Interviewer: The target is an aminoacyl carrier protein from Tsukamurella, with this sequence: MLVGGAVDEAIRSIVAAHGRLTRPIAEIAGGDDLFALGLTSHAAVNVMLAIEDRFTIEFPDASMTKNTFSTLDSLAATVRELAG

The starting design is a 67-residue minibinder: EIFDEVKAAGEVEARYLGLDVSEVKDAVDAIVEEFKKNPDPSPEDTFFAALKEVLKAVQEVAAAKEQ

Co-folded model of the target and the binder:
Amino acid sequence: MLVGGAVDEAIRSIVAAHGRLTRPIAEIAGGDDLFALGLTSHAAVNVMLAIEDRFTIEFPDASMTKNTFSTLDSLAATVRELAG
Amino acid sequence: EIFDEVKAAGEVEARYLGLDVSEVKDAVDAIVEEFKKNPDPSPEDTFFAALKEVLKAVQEVAAAKEQ
Repeated sequence: MLVGGAVDEAIRSIVAAHGRLTRPIAEIAGGDDLFALGLTSHAAVNVMLAIEDRFTIEFPDASMTKNTFSTLDSLAATVRELAG
Repeated sequence: EIFDEVKAAGEVEARYLGLDVSEVKDAVDAIVEEFKKNPDPSPEDTFFAALKEVLKAVQEVAAAKEQ
């Protein structure tokens, strides 16, 4: 079982490394629209693949939507559902 | 078209991983053709699913070369 705070921290680290956002990850609130901050579809998928590798999970097709990757909060919620 | 973006992303990923485009072209083309033949009700969901499979395949080719 993954610890909840570790999920949030890991997701922020992965988004910082792969997201190519225009703002430092520390300045991004959990509800901020990542696509508005520069997240491309290509970067979003690389973030997803890194998450799958880190947490040993697979995103189902139903979770592979823009809504899932739109904020840090929605991404973390999906990961917790898949890892729990 | 969305598949042109998917192929372009696969090529970018291949170059990022140190692969030549020719090493992944057949796998990328096969994935794209499969998605074209089995259209999803949502073009947006089709795009993300195809992109995931293409980038995953490119990463697997790179991993295989490391062995």

How does it sit on the target?

Designer: Its first and third helices meet a mostly helical surface. From helix 1, Ala9 and Val12 rest against target His42, and Glu13 hydrogen-bonds to target Asn46. From helix 3, Phe47, Phe48, Leu51 and Leu55 cover the area around target Ser41 and Val45, while Lys52 forms a salt bridge with target Glu52. All structures and outcomes here are computed, so experiments might show something different.

Interviewer: What happens with A9Q in helix 1 and L51F in helix 3 together?

Designer: That design is a poorer predicted binder, so the start remains the running best. Binder Ala9 touches target His42, and binder Leu51 meets target Ser41 and Val45, but after the swaps the binder cannot be placed reliably. Larger side chains may crowd the interface, though neither swap can be blamed alone.

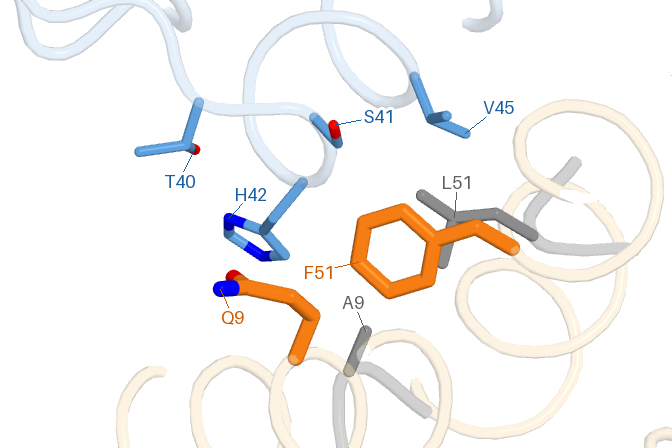
A9Q and L51F, with old side chains in gray, new ones in orange, and target Thr40, Ser41, His42 and Val45 in blue. These views use one predicted model apiece and draw its polar contacts as dashes; only those that persist from model to model count as bonds in the text.

Interviewer: What about Y16E, in helix 1?

Designer: It comes out far ahead in the prediction and becomes the running best. Neither tyrosine nor glutamate keeps a consistent target contact in this comparison. Binder Phe48 gains contact with target Thr65, but that hardly explains so large a change.

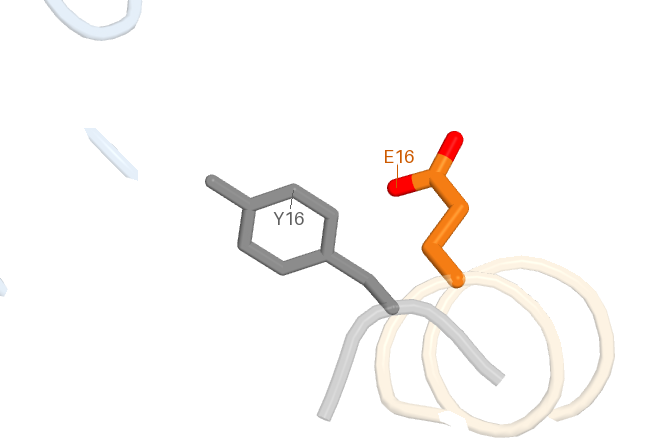
Y16E, with no target residue near enough to draw.

Interviewer: And K56E, in helix 3?

Designer: It is predicted to impair binding, so lysine stays. Binder Lys56 lies against target Leu49, whereas glutamate puts a negative charge near target Glu52, which probably repels it. Binder Phe48 also loses touch with target Phe69.

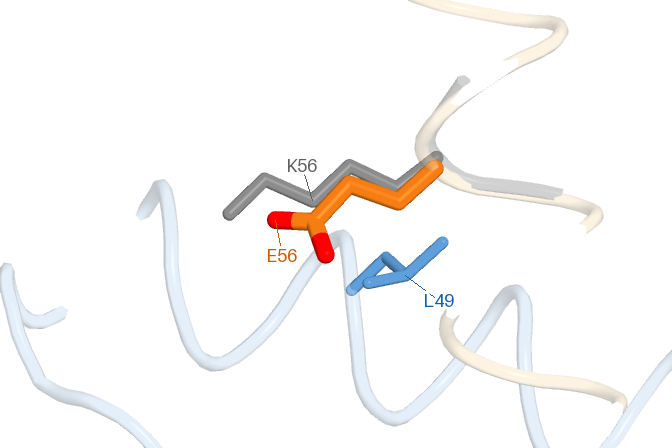
K56E beside target Leu49.

Interviewer: How does K52M fare, one turn earlier?

Designer: It is a far poorer predicted binder and is dropped. Binder Lys52 lays its carbon chain against target Met48, Leu49 and Met64 and pairs its charged tip with target Glu52. With methionine, no dependable arrangement emerges, suggesting that a greasy chain alone is insufficient.

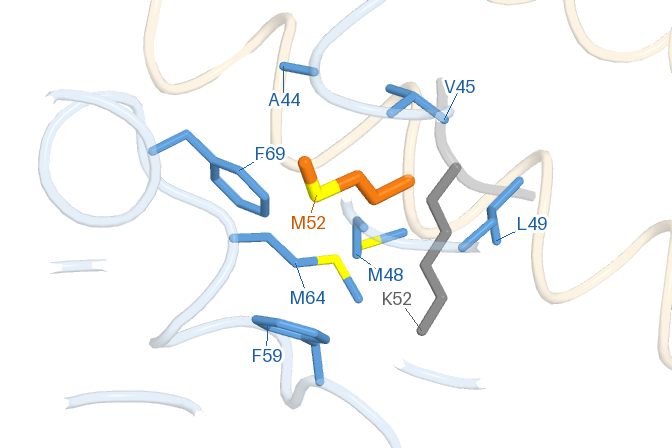
K52M among target residues including Val45, Met48, Leu49 and Met64.

Interviewer: What does K56Y do?

Designer: That design comes out behind in the prediction and is set aside. Tyrosine still touches target Leu49, but binder Glu44 loses its hydrogen bond to the backbone of target Lys66, and binder Phe48 loses target Phe69. Both replacements at 56 remove a positive charge, which may be useful near target Glu52.

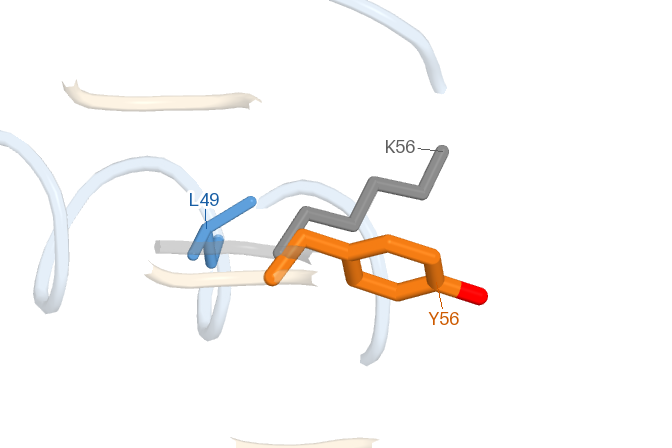
K56Y next to target Leu49.

Interviewer: Back in helix 1, what about E13M?

Designer: The swap is predicted to impair binding greatly, so glutamate stays. In the running best, binder Glu13 hydrogen-bonds to target His42 and Asn46. Methionine cannot reproduce those bonds, which may be why the binder's placement becomes uncertain.

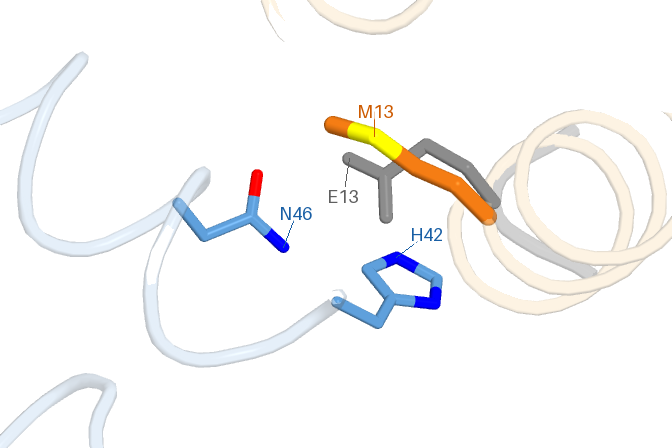
E13M, overlaid on the earlier design's pose, with target His42 and Asn46.

Interviewer: And D45I, early in helix 3?

Designer: This is a far better predicted binder and the new running best. Binder Asp45 only grazes target Met64 and Thr65. Isoleucine settles against target Asp61, and binder Lys52 gains contact with target Val45. The benefit could come from added packing or from removing a negative charge near an acidic target residue.

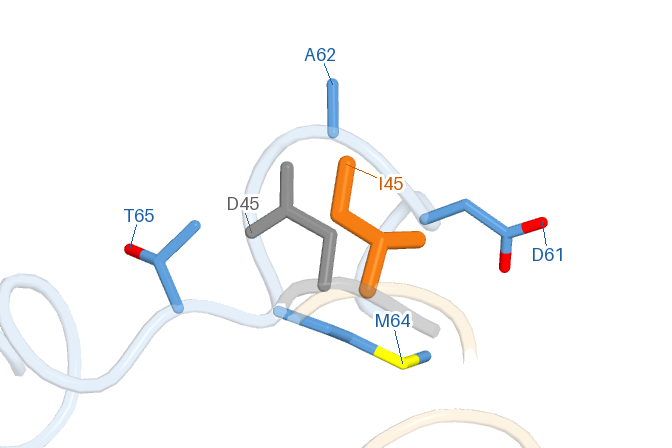
D45I with target Asp61, Ala62, Met64 and Thr65.

Interviewer: What happens with K52Q?

Designer: It falls far behind in the prediction, and lysine is retained. Glutamine still touches target Met48 and Leu49, but loses target Val45 and Met64, and a hydrogen bond replaces the salt bridge to target Glu52. Together with the methionine result, this suggests the position needs both reach and positive charge.

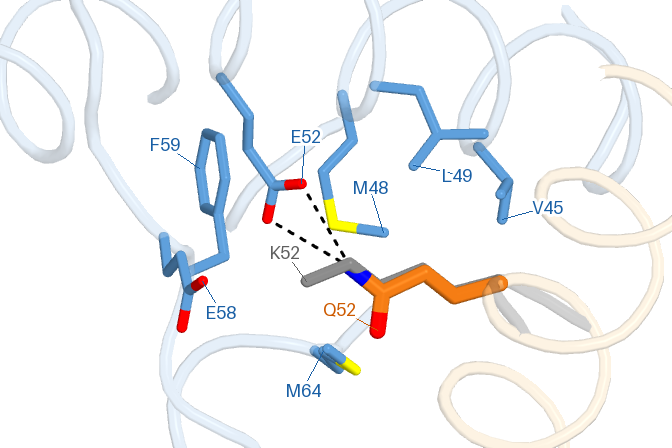
K52Q amid target residues including Met48, Leu49, Glu52 and Glu58.

Interviewer: How about V12T, in helix 1?

Designer: Predicted binding is about the same, and valine stays. Both side chains rest on target His42, and their similar branched shapes may be what counts. Binder Asp40 no longer sits close to the like-charged target Asp61, but no net benefit shows.

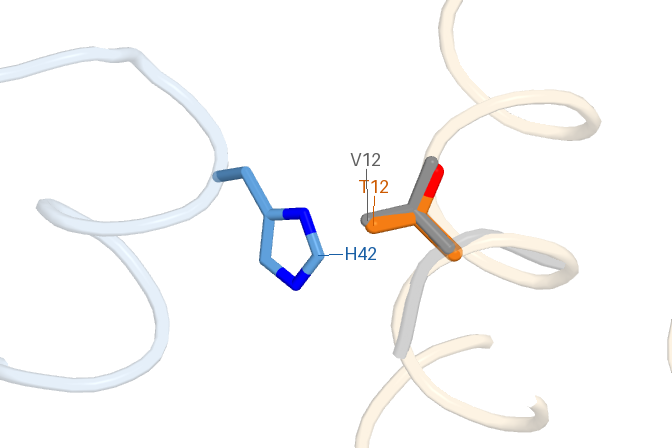
V12T beside target His42.

Interviewer: What of A9I combined with D40L, in the loop before helix 3?

Designer: The pair is predicted to improve binding, and both swaps join the running best. Isoleucine keeps alanine's contact with target His42 while offering more surface. Leucine rests against target Asp61, where aspartate placed a like charge. Either change could help, and their contributions cannot be separated.

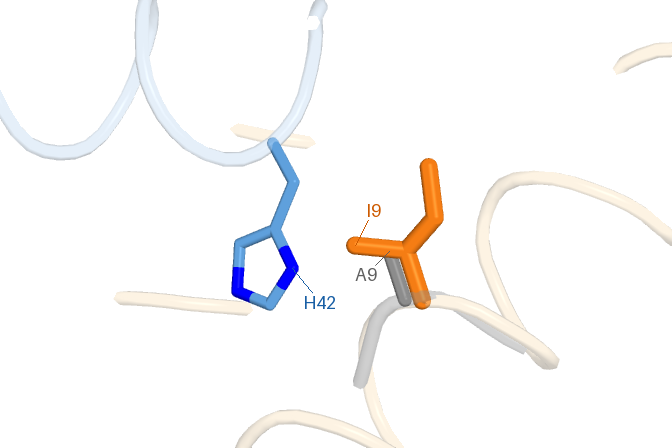
A9I, one swap of the pair, with target His42.

Interviewer: And D20E, in a loop?

Designer: The prediction is essentially unchanged, so aspartate stays. Neither residue holds a lasting contact with the target, and the charge is the same, which probably leaves little to alter.

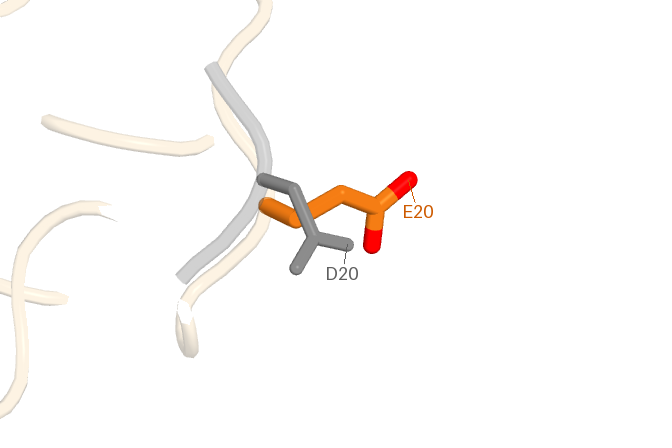
D20E, with no target residue close enough to show.

Interviewer: What does F48Q do, in helix 3?

Designer: It gives a much poorer predicted binder and is discarded. Binder Phe48 nestles among target Ser41, Val45, Met64, Thr65, Lys66 and Phe69, while glutamine reaches only Met64. Binder Lys52 also loses a salt bridge it has by now with target Glu58. The broad ring seems to fill a space that a slimmer, polar side chain cannot.

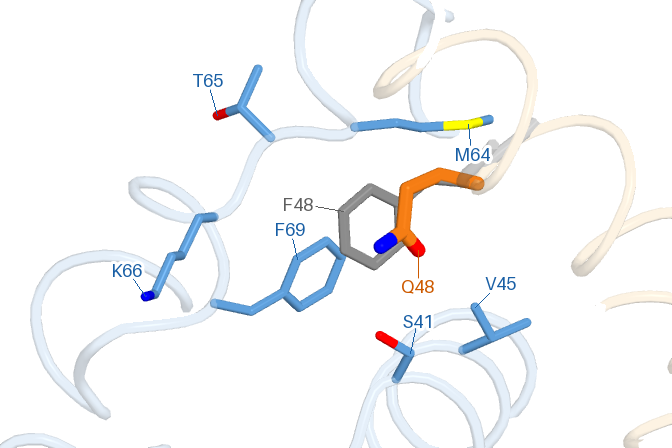
F48Q with target Ser41, Val45, Met64, Thr65, Lys66 and Phe69.

Interviewer: How does E44D fare, a turn earlier?

Designer: It comes out behind in the prediction, so glutamate remains. Binder Glu44 leans on target Thr65 and hydrogen-bonds to the backbone of target Lys66. Aspartate merely brushes target Met64, and the bridge from binder Lys52 to target Glu58 disappears. The charge is unchanged, so the shorter reach is the likely cause.

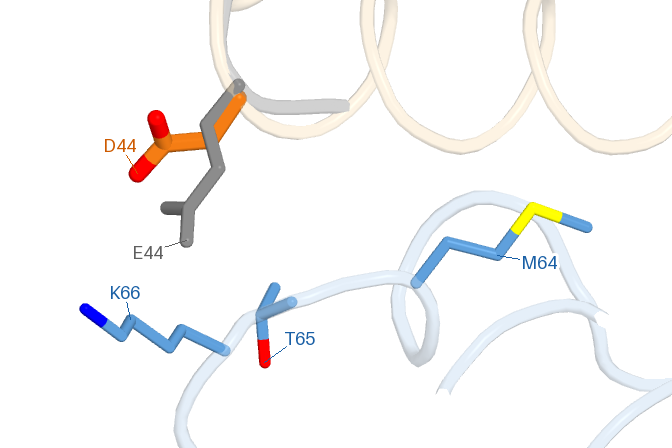
E44D near target Met64, Thr65 and Lys66.

Interviewer: What about A49I with L55M, both in helix 3?

Designer: Together they are predicted to impair binding, and neither is kept. Isoleucine presses on target Asp61 and Met64, which alanine scarcely reaches, and binder Ile45 gains target Met64. Methionine keeps leucine's contacts with target His42 and Val45 and adds target Asn46. However, binder Glu13 loses its hydrogen bond to that asparagine, and binder Lys52 loses target Val45. Those losses may outweigh the extra packing, though which swap is responsible is unclear.

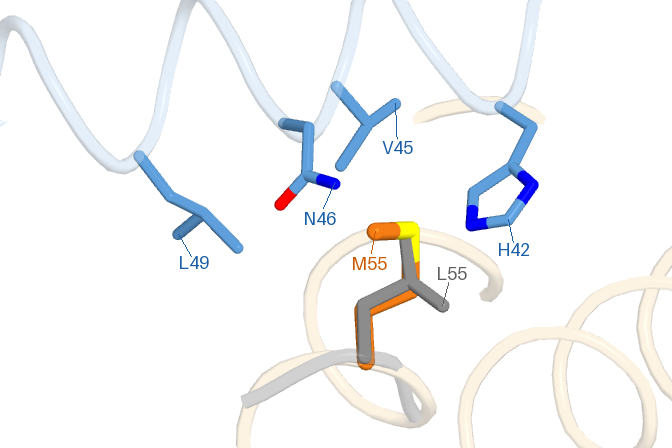
L55M, one swap of the pair, with target His42, Val45, Asn46 and Leu49.

Interviewer: And I45Q?

Designer: It comes out about level in the prediction, and isoleucine stays. The contact shifts from target Asp61 to target Met64. Since a neutral polar residue does about as well, the earlier gain at this position probably owes more to removing aspartate than to isoleucine itself.

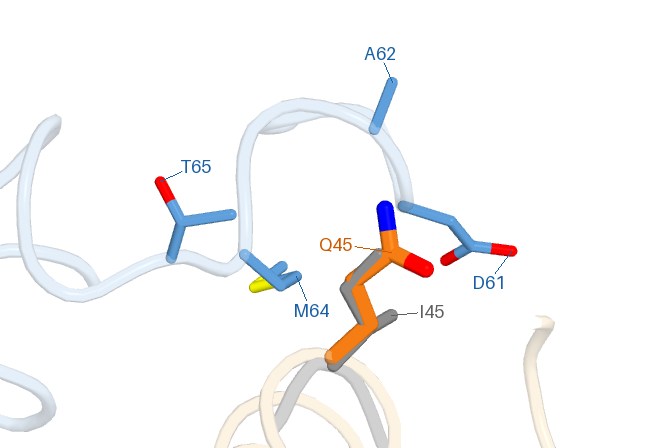
I45Q with target Asp61, Ala62, Met64 and Thr65.

Interviewer: What happens with L55N?

Designer: That design is a poorer predicted binder, so leucine is retained. Asparagine trades leucine's packing against target His42 and Val45 for a hydrogen bond to target Asn46. Binder Lys52 also loses target Val45 and its bridge to target Glu58. The new bond apparently does not repay those losses.

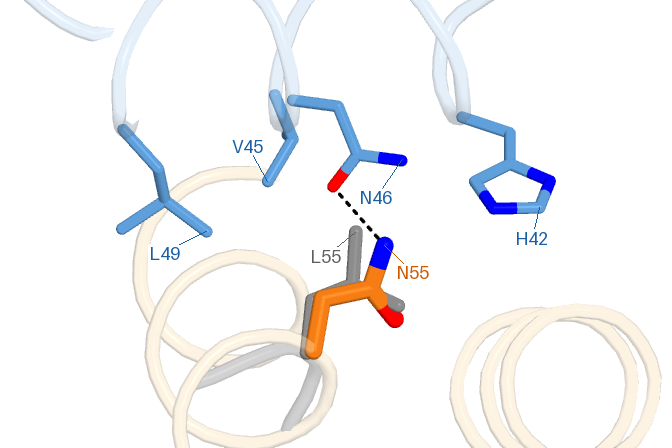
L55N with target His42, Val45, Asn46 and Leu49.

Interviewer: And E1S, at the binder's amino terminus?

Designer: It is predicted to improve binding and becomes the running best. Neither residue makes a persistent contact with the target, so the contacts do not explain the gain.

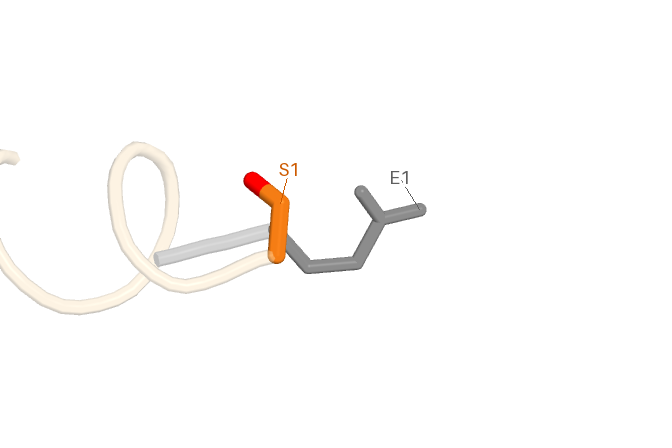
E1S, with no target residue within drawing range.

Interviewer: Which design is best overall?

Designer: The one carrying E1S, A9I, Y16E, D40L and D45I. It comes out far ahead of the start in the prediction, with a confidently modelled interface. Its sequence is: SIFDEVKAIGEVEARELGLDVSEVKDAVDAIVEEFKKNPLPSPEITFFAALKEVLKAVQEVAAAKEQ

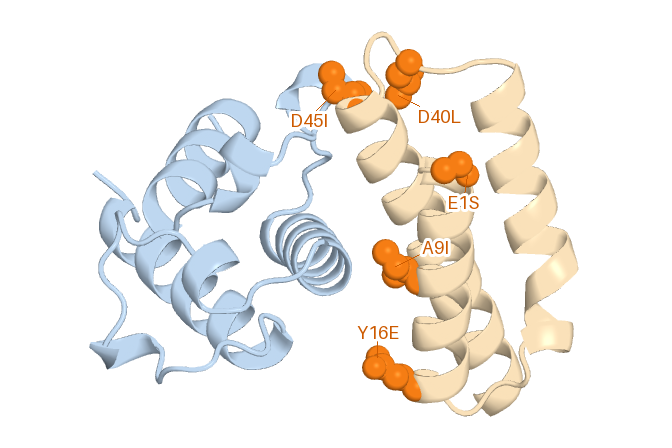
The whole final complex, with the target in pale blue, the binder in pale orange, and side chains that differ from the start as orange spheres.

Interviewer: So what does this target want from a binder?

Designer: The predictions favor a large aromatic ring at binder position 48, between target Val45, Met64 and Phe69. They favor a long, positive side chain at binder position 52, reaching target Glu52 and Glu58, and a hydrogen-bonding glutamate at binder position 13, facing target His42 and Asn46.

Around that core, they prefer binder Glu44 for its reach to the target backbone, with leucine at 55 and lysine at 56. Glutamate is also strongly favored over tyrosine at binder position 16. In the final design it forms a salt bridge with target Arg20, which may be part of the reason. Binder position 12 accepts valine or threonine, and 45 accepts isoleucine or glutamine.

The predictions argue against acidic residues at binder positions 45 and 56, and possibly 40, which lie near the target's own acids. They also discourage gaining new contacts at the expense of established packing, hydrogen bonds and salt bridges.